# A nanobody against the endoribonuclease YbeY, swap by swap

The surface this nanobody covered on endoribonuclease YbeY from Candidatus Uhrbacteria had three parts: a stretch of helix, a group of strands mixing polar and hydrophobic side chains, and a largely hydrophobic loop. All structures and binding effects here were predicted by computer, and none was measured.

Target sequence: MLKADWSNSPLSEKSQMEILREVSLILKIKKDLLVSLAFVSPAIIKKLNGNYRGKDKVTDVLSFPFINVDNLVGEVLVCLEQAKKQAEEFQHSLEEEITILLVHGLIHLFGFDHLKKLEAEKMFALQKKVLKKLDIDWEIPEAG

Starting nanobody: EVQLVESGGGLVQAGGSLRLSCVASGIVDGLFERAWYRQPPGNERDWVATILITRTAYADSVKGRFTVSRDNAKNTLYLQMNSLEPEDTATYYCWDNRNRIWGQGTLVTVSS

Folding the sequences together gives this model.
Amino acid sequence: MLKADWSNSPLSEKSQMEILREVSLILKIKKDLLVSLAFVSPAIIKKLNGNYRGKDKVTDVLSFPFINVDNLVGEVLVCLEQAKKQAEEFQHSLEEEITILLVHGLIHLFGFDHLKKLEAEKMFALQKKVLKKLDIDWEIPEAG
Amino acid sequence: EVQLVESGGGLVQAGGSLRLSCVASGIVDGLFERAWYRQPPGNERDWVATILITRTAYADSVKGRFTVSRDNAKNTLYLQMNSLEPEDTATYYCWDNRNRIWGQGTLVTVSS
């Protein structure tokens, strides 16, 4: 079962538990694993995106897998301000947008630990299945 | 190329304190994920403490006695070790998660 330490989360405890439960089920997580989930400023996520991905711009979500520590999988960081913009753009609630970003980040995070060669199509299919269980109809984005 | 250099080890009596440093060189930016490990003589390398982007984590055996911290401007990770016990005797290693590299280690010996 996936467990999380949350920082600055705008989600209810019920929503937090439902996200962790559905991600745990789809990824077939059999043991207790810990992840850090945090909501950060545009300035912080822009700096991290520049440092780790070479892109000096704000992004919506970043995943940082941690290696060599038992049961600590890593961190997922969401930019709340970017999520607000995207919720308006895509015409759904802020809670739905945050859920989409967290599920994406969590699946991506575990892809580095469990699926070294996970293809993008497989990751998006898992993400769509989890979001459907959470009553979110999500369209897989078109890659340019 | 990124390299890690630990320092600050030495001989200390039980109950004493030491502060270890791990300096990274090369092209490294200020926000980093790193950990301290230790290898007691004749034993395997054990996790001690981790500093993530937003939080810290500690092994149960060191909670309340050890504090991990960082100085992003100096690209330096610290381990403040208080209330040292003979069982803390080990070579202490720094781990950089991004580059997946170890330092060479610094020896800490805690005597009775």
């Amino acid at each position: 079962m996936l467990k999380a330490d949350w920082s600055n989360s705008p989600l209810s405890e019920k929503s937090q538990m439902e996200i962790l439960r559905e991600v745990s089920l789809i990824l077939k997580i059999k043991k207790d694993l810990l992840v850090s989930l945090a909501f950060v400023s545009p300035a912080i996520i822009k700096k991290l995106n520049g440092n780790y991905r070479g892109k000096d711009k704000v992004t919506d979500v970043l995943s940082f897998p941690f290696i060599n520590v038992d049961n600590l999988v890593g961190e997922v960081l969401v930019c709340l301000e970017q999520a607000k913009k995207q919720a308006e753009e895509f015409q759904h609630s802020l809670e739905e947008e945050i859920t989409i970003l967290l599920v994406h980040g969590l699946i991506h995070l575990f892809g580095f630990d469990h699926l070294k060669k996970l293809e993008a199509e497989k990751m998006f299919a898992l993400q769509k299945k989890v979001l459907k269980k959470l009553d979110i109809d999500w369209e897989i984005p078109e890659a340019g | 190329e990124v390299q890690l250099v630990e320092s600050g080890g030495g001989l200390v009596q039980a109950g004493g304190s030491l502060r270890l440093s791990c300096v990274a060189s090369g092209i490294v930016d200020g926000l980093f994920e790193r950990a301290w490990y230790r290898q007691p003589p004749g034993n395997e390398r054990d996790w001690v403490a981790t500093i993530l982007i937003t939080r810290t984590a500690y092994a149960d055996s060191v909670k309340g006695r050890f504090t991990v911290s960082r100085d992003n401007a100096k690209n330096t990770l610290y381990l403040q070790m208080n209330s040292l016990e003979p069982e803390d005797t080990a070579t202490y290693y720094c781990w950089d998660n991004r580059n997946r590299i170890w330092g060479q280690g610094t020896l800490v010996t805690v005597s009775s």

Residues are numbered sequentially along each chain, not by an antibody scheme.

At the start, the binder's CDR1 lay against the target's helix at Leu48, Asn51 and Tyr52. CDR2 crossed the strands, reaching Asp5, Ser7, Ser36 and Glu75. CDR3 and the framework residues Tyr37 and Trp47 met the target's loop from Phe66 to Val69, and all three CDRs touched Phe66. Each round altered the best design so far and was compared with it.

## Round 1: Asn97Asp

The predicted affinity of the Asn97Asp variant came out far behind that of the starting design. In CDR3, Asn97 had hydrogen-bonded to the backbone of target Pro65 and Ile67 while resting on Phe66. The variant yielded no reliable pose, so its contacts were unknown. Aspartate has nearly the same shape, but it is charged and lacks the amide hydrogens that probably bonded to the target's backbone carbonyls.

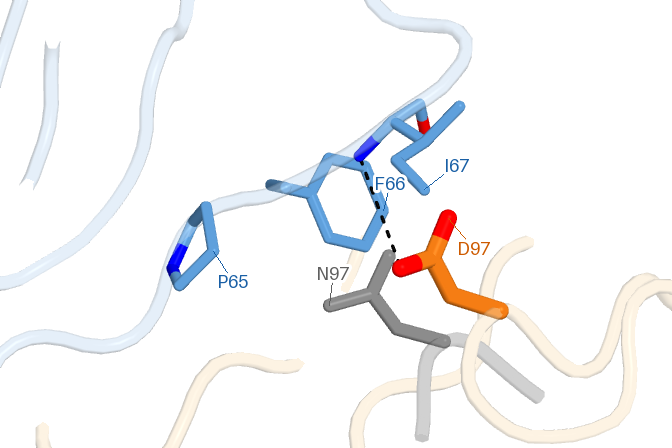
Asn97Asp beside target Pro65, Phe66 and Ile67, with the old side chain gray, the new one orange and target residues blue. The close-ups each come from a single predicted structure, whose polar contacts are dashed; the text goes by what most predictions agree on, which may be fewer bonds.

## Round 2: Thr54Asn

Carrying Thr54Asn, the binder was predicted to attach much less firmly. Thr54 in CDR2 had hydrogen-bonded to target Ser36 and Glu75 and lain against Ala38. Asn54 bonded to Asp5 instead, and the pose shifted. Binder Arg98 reached target Leu48, but Leu31 left it, Ala35 left Phe66, and Tyr37 lost its bond to the Asn68 backbone. Threonine's short side chain apparently helped hold the binder in register.

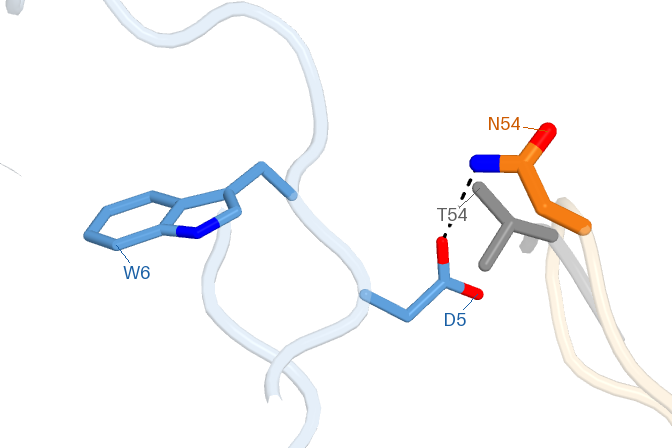
Thr54Asn near target Asp5 and Trp6, with the old binder superimposed on the new pose.

## Round 3: Ile53Glu

With Ile53Glu in place, the modelled binding was far worse. Ile53 in CDR2 had nestled against target Leu48 and Leu77, with a backbone hydrogen bond to Glu75. The glutamate variant could not be placed with confidence. A carboxylate would probably be costly here, shielded from water by leucines and close to another acid.

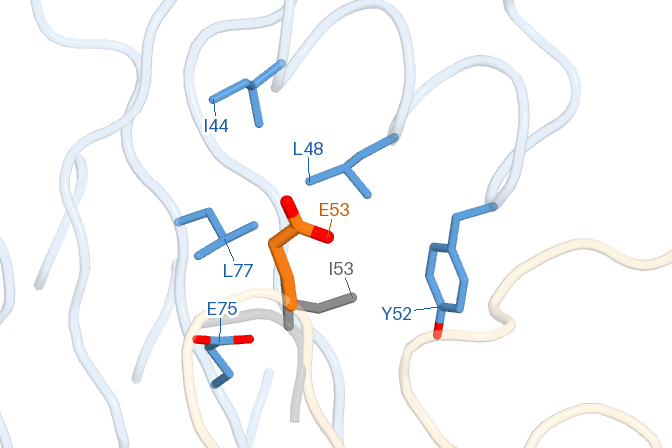
Ile53Glu with target Ile44, Leu48, Tyr52, Glu75 and Leu77.

## Round 4: Asn97Phe + Arg98Leu

The Asn97Phe + Arg98Leu variant fell far behind in computed affinity. These CDR3 residues had bonded to the target's backbone, Asn97 at Pro65 and Ile67, and Arg98 at Asn51. No dependable pose emerged. Neither new side chain can form hydrogen bonds, a plausible cause, though the loss could not be assigned to either swap.

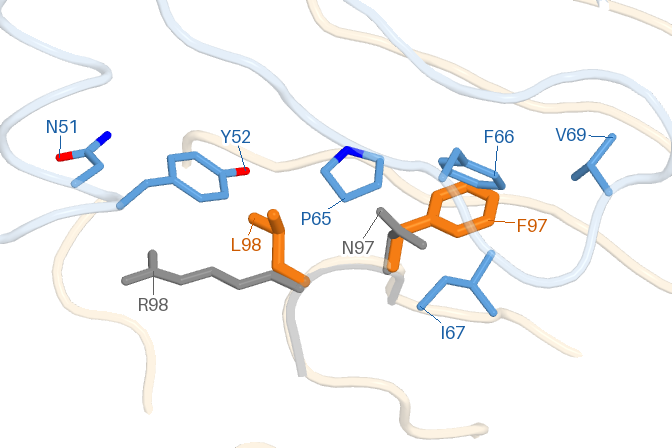
Asn97Phe + Arg98Leu overlaid on the earlier pose, with target Asn51, Tyr52, Pro65, Phe66, Ile67 and Val69.

## Round 5: Leu52Asn + Thr54Asn

A binder carrying Leu52Asn + Thr54Asn was expected to hold on far more weakly. Leu52 in CDR2 had rested against target Phe66, Leu72 and Glu75, while Thr54 bonded to Ser36 and Glu75. The variant's placement was uncertain. Asparagine seemed a poor match for Leu52's mostly oily surroundings, but Thr54Asn had already been damaging alone, so this round said little about position 52.

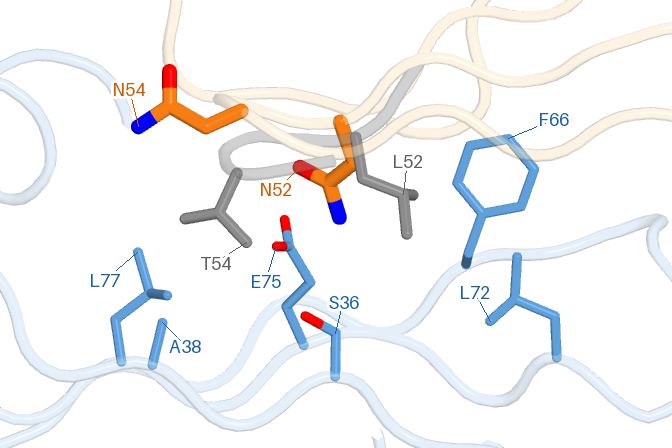
Leu52Asn + Thr54Asn overlaid on the earlier pose, with target Ser36, Ala38, Phe66, Leu72, Glu75 and Leu77.

## Round 6: Thr50Leu + Leu52Val

With Thr50Leu + Leu52Val, the target was predicted to be engaged much worse than by the starting design. Both original CDR2 residues had touched target Phe66 and Leu72, and the variant found no convincing pose. One side chain grew while the other shrank, perhaps crowding one spot and leaving a gap at the next. Their separate effects were unresolved.

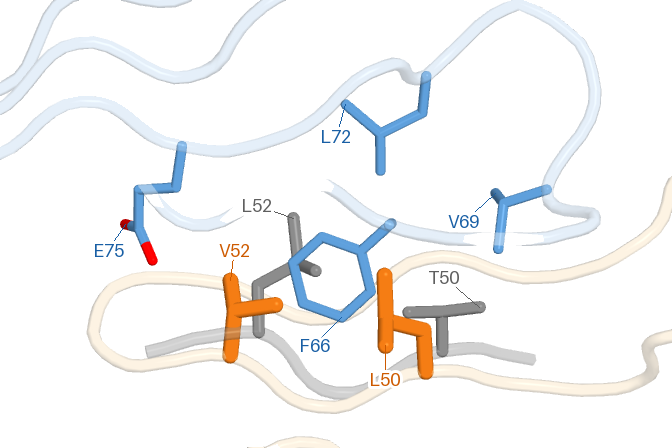
Thr50Leu + Leu52Val with target Phe66, Val69, Leu72 and Glu75.

## Round 7: Asp29Phe

In predicted affinity, Asp29Phe trailed the starting design by a wide margin. Asp29 in CDR1 had merely leaned on Asn51 of the target's helix, and the variant had no trustworthy pose. That modest contact did not explain so large a loss. The bulky ring may have disturbed the shape of CDR1.

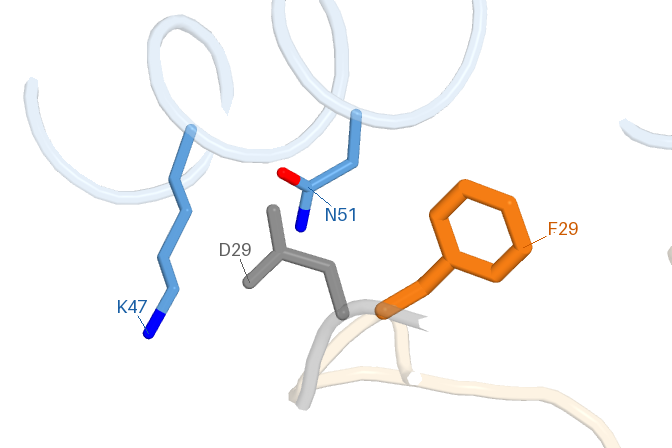
Asp29Phe beside target Lys47 and Asn51.

## Round 8: Leu52Ile

Carrying Leu52Ile, the nanobody attached far less firmly in the prediction. Leucine's fit against target Phe66, Leu72 and Glu75 gave way to an uncertain pose. Isoleucine is equally large and similarly hydrophobic, but like the valine tried earlier, it branches closer to the backbone. This CDR2 position therefore seemed to depend on shape as well as hydrophobicity.

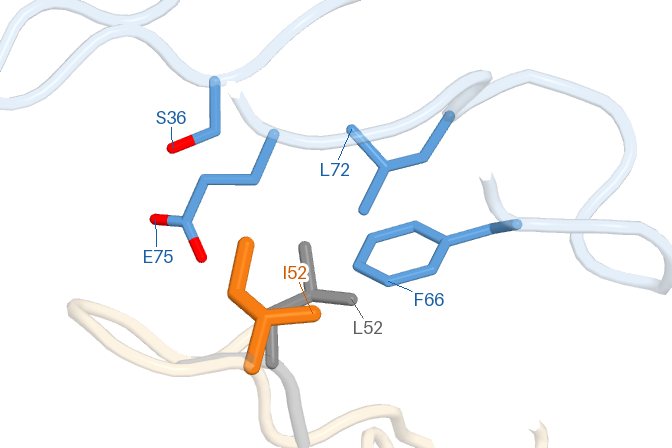
Leu52Ile with target Ser36, Phe66, Leu72 and Glu75.

## Round 9: Arg55Lys

With Arg55Lys in place, the target was predicted to be engaged better than by the starting design. Lys55 in CDR2 repeated the arginine's contacts, hydrogen-bonding to target Ser7, Ser36 and the backbone of Asp5. It also kept a positive charge near that aspartate. The unchanged contacts did not explain the gain, though lysine's smaller tip may have fitted more easily. This variant became the best design so far.

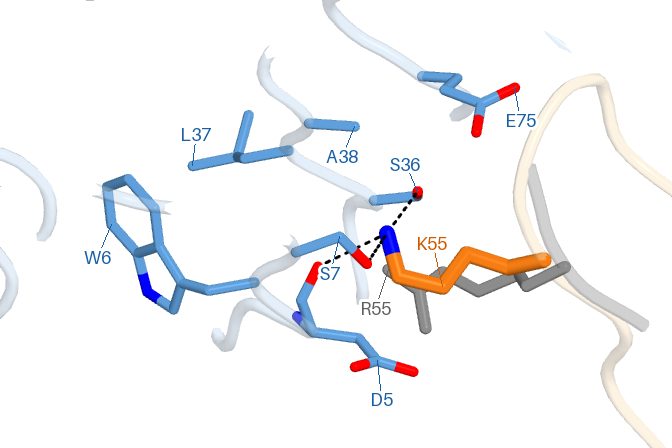
Arg55Lys with target Asp5, Trp6, Ser7, Ser36, Leu37, Ala38 and Glu75.

## Round 10: Ala57Tyr

The computed affinity of the Ala57Tyr variant came out ahead of the best design so far. Ala57 in CDR2 had made no lasting contact with the target. Tyr57 reached Leu34 and Leu72, and both touched and hydrogen-bonded to Asp5. The gain probably came from covering surface that alanine was too short to reach. The swap was kept alongside Arg55Lys.

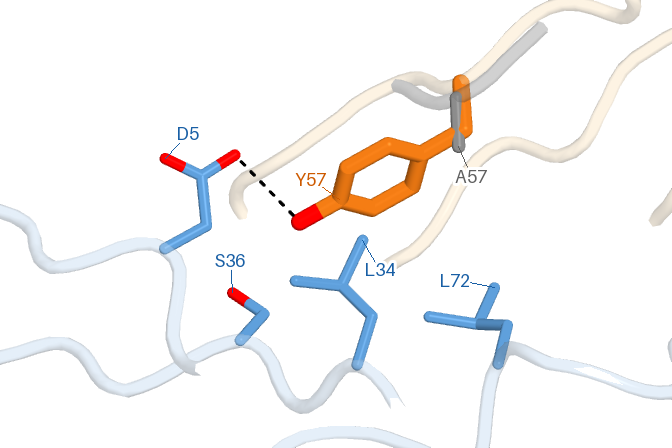
Ala57Tyr with target Asp5, Leu34, Ser36 and Leu72.

## Round 11: Trp95Leu

Carrying Trp95Leu, the binder was expected to attach much less firmly. The broad ring of Trp95 in CDR3 had spanned target Phe66, Ile67 and Asn68, whereas leucine touched only Asn68. A new contact between binder Ile53 and target Phe64 did not compensate. The smaller side chain apparently left too much of the loop uncovered, and tryptophan stayed.

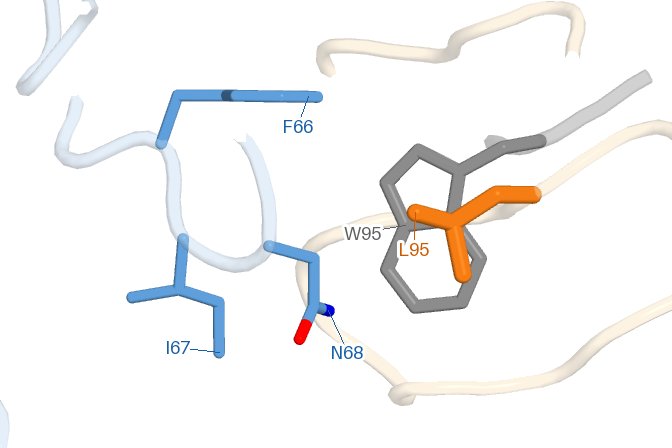
Trp95Leu against target Phe66, Ile67 and Asn68.

## Round 12: Asp29Pro + Leu31Ile

With Asp29Pro + Leu31Ile, modelled binding improved on the best design so far. Yet CDR1 touched the target less. Asp29 had grazed Asn51, while Pro29 made no steady contact. Leu31 had rested on Leu48 and bonded through its backbone to Tyr52, while Ile31 only brushed the helix.

Elsewhere, binder Ile53 gained contact with target Phe64 and Arg98 added a hydrogen bond to Asn51, although Tyr57 stopped pressing on Asp5. A stiffer or reshaped CDR1 may have let its neighbours settle better. Neither swap was tested alone, and both were carried forward.

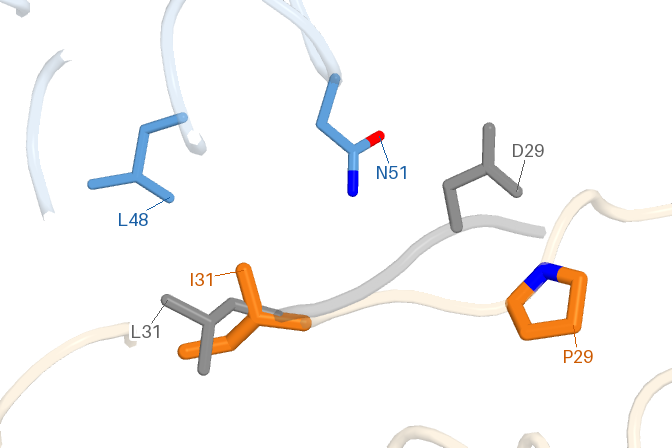
Asp29Pro + Leu31Ile beside target Leu48 and Asn51.

## Round 13: Gly30Ala

The predicted affinity of the Gly30Ala variant came out about even with the best design so far. Gly30 in CDR1 had only skimmed target Asn51, and alanine sat against it more fully. Binder Ile31 gained a backbone bond to target Tyr52 and Tyr57 leaned on Asp5 again, but Arg98 lost its added bond to Asn51. These changes may have cancelled out, and glycine was retained.

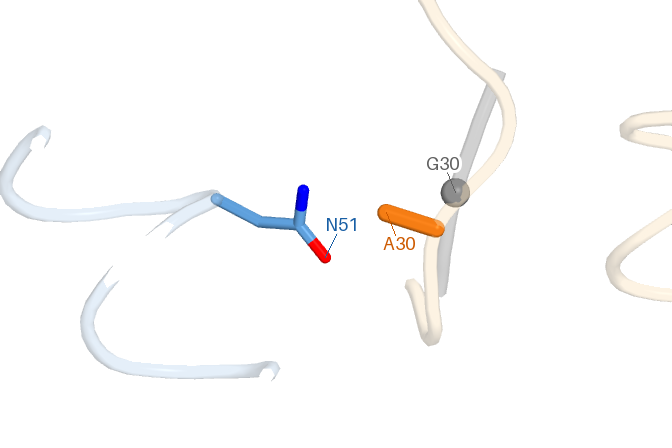
Gly30Ala beside target Asn51.

## Round 14: Arg100Thr

Carrying Arg100Thr, the binder was predicted to attach about as firmly as before. Arg100 in CDR3 had lain against target Ile67, which the shorter threonine scarcely reached. Meanwhile, binder Ile31 gained a backbone bond to target Tyr52, and Tyr57 regained its packing against Asp5. The arginine's contact was either minor or offset by these gains. The swap was not adopted.

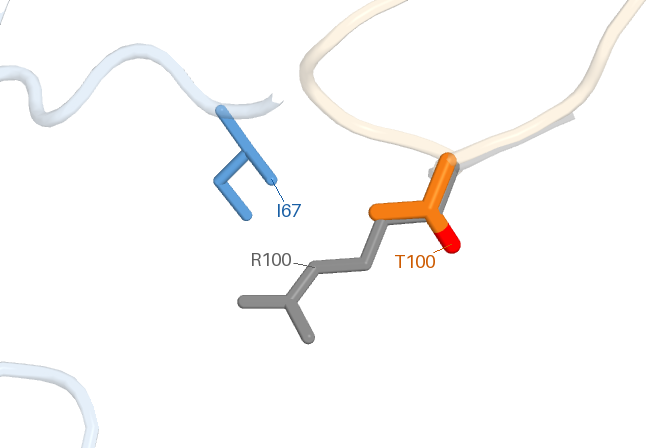
Arg100Thr beside target Ile67.

## Round 15: Tyr57Val

With Tyr57Val in place, the target was engaged about as well in the prediction as by the best design so far. Valine kept this CDR2 position's contact with target Leu34 but gave up Leu72 and the hydrogen bond to Asp5. Binder Leu52 also lost touch with target Glu75. Reaching Leu34, which alanine had not done, may thus have mattered more than tyrosine's hydroxyl. Tyr57 remained.

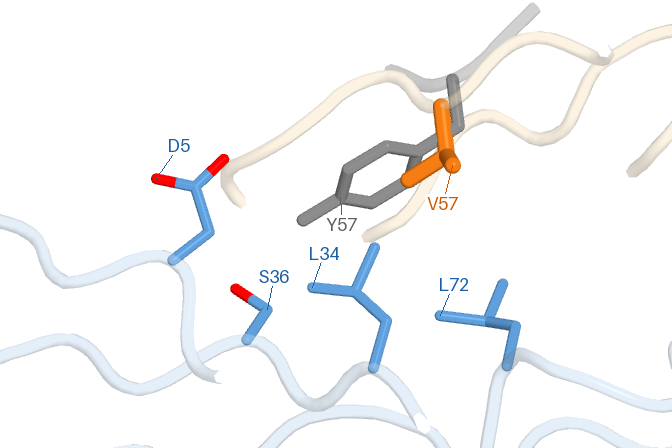
Tyr57Val with target Asp5, Leu34, Ser36 and Leu72.

## Round 16: Asn97Lys

The Asn97Lys variant came out far behind the best design so far in predicted affinity. Lysine still touched target Phe66 but lost the bonds from CDR3 to the Pro65 and Ile67 backbone. Binder Arg98 also lost its added bond to Asn51, while Tyr57 regained packing on Asp5. Lysine can donate hydrogen bonds, but was probably too long to make these. With either charge unfavorable, the site appeared to need a short, neutral amide, and Asn97 stayed.

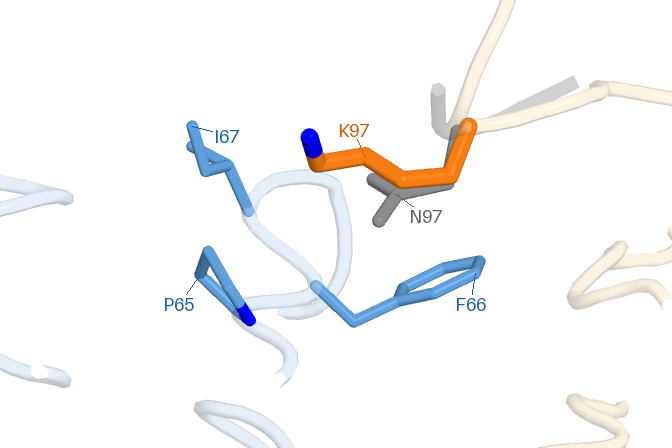
Asn97Lys beside target Pro65, Phe66 and Ile67.

## The final design

The best design overall carried Asp29Pro + Leu31Ile + Arg55Lys + Ala57Tyr. It was predicted to bind far better than the start, with a confidently modelled interface.

Final sequence: EVQLVESGGGLVQAGGSLRLSCVASGIVPGIFERAWYRQPPGNERDWVATILITKTYYADSVKGRFTVSRDNAKNTLYLQMNSLEPEDTATYYCWDNRNRIWGQGTLVTVSS

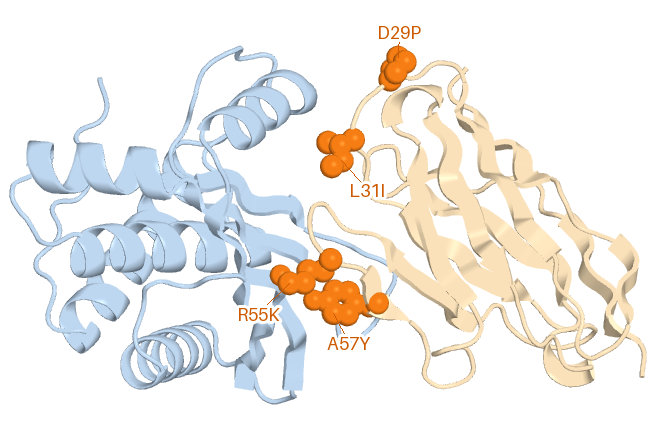
The whole final complex, with the target pale blue, the binder pale orange and side chains differing from the start as orange spheres.

## What this target wants from a binder

At the target's Phe66 loop, the predictions favored close shape matching: a broad tryptophan at binder position 95, leucine at 52, and asparagine at 97 to bond with the backbone. They argued against shrinking Trp95, exchanging Leu52 even for isoleucine, or putting either charge at 97.

Across the strands, they favored a hydrophobic isoleucine at binder position 53 against target Leu48, Phe64 and Leu77, and threonine at 54 bonding to Glu75. Glutamate at 53 and asparagine at 54 were swaps to avoid. Lysine was preferred to arginine at 55, facing target Asp5, Ser7 and Ser36. Position 57 suited a side chain that reached target Leu34, whether tyrosine or valine.

Near the helix, the predictions favored binder Pro29 with Ile31, despite their sparse contacts, and disfavored phenylalanine at 29. Alanine at 30 and threonine at 100 were tolerated, suggesting some freedom at the margins of an interface carried mainly by CDR2 and by Trp95 and Asn97 of CDR3.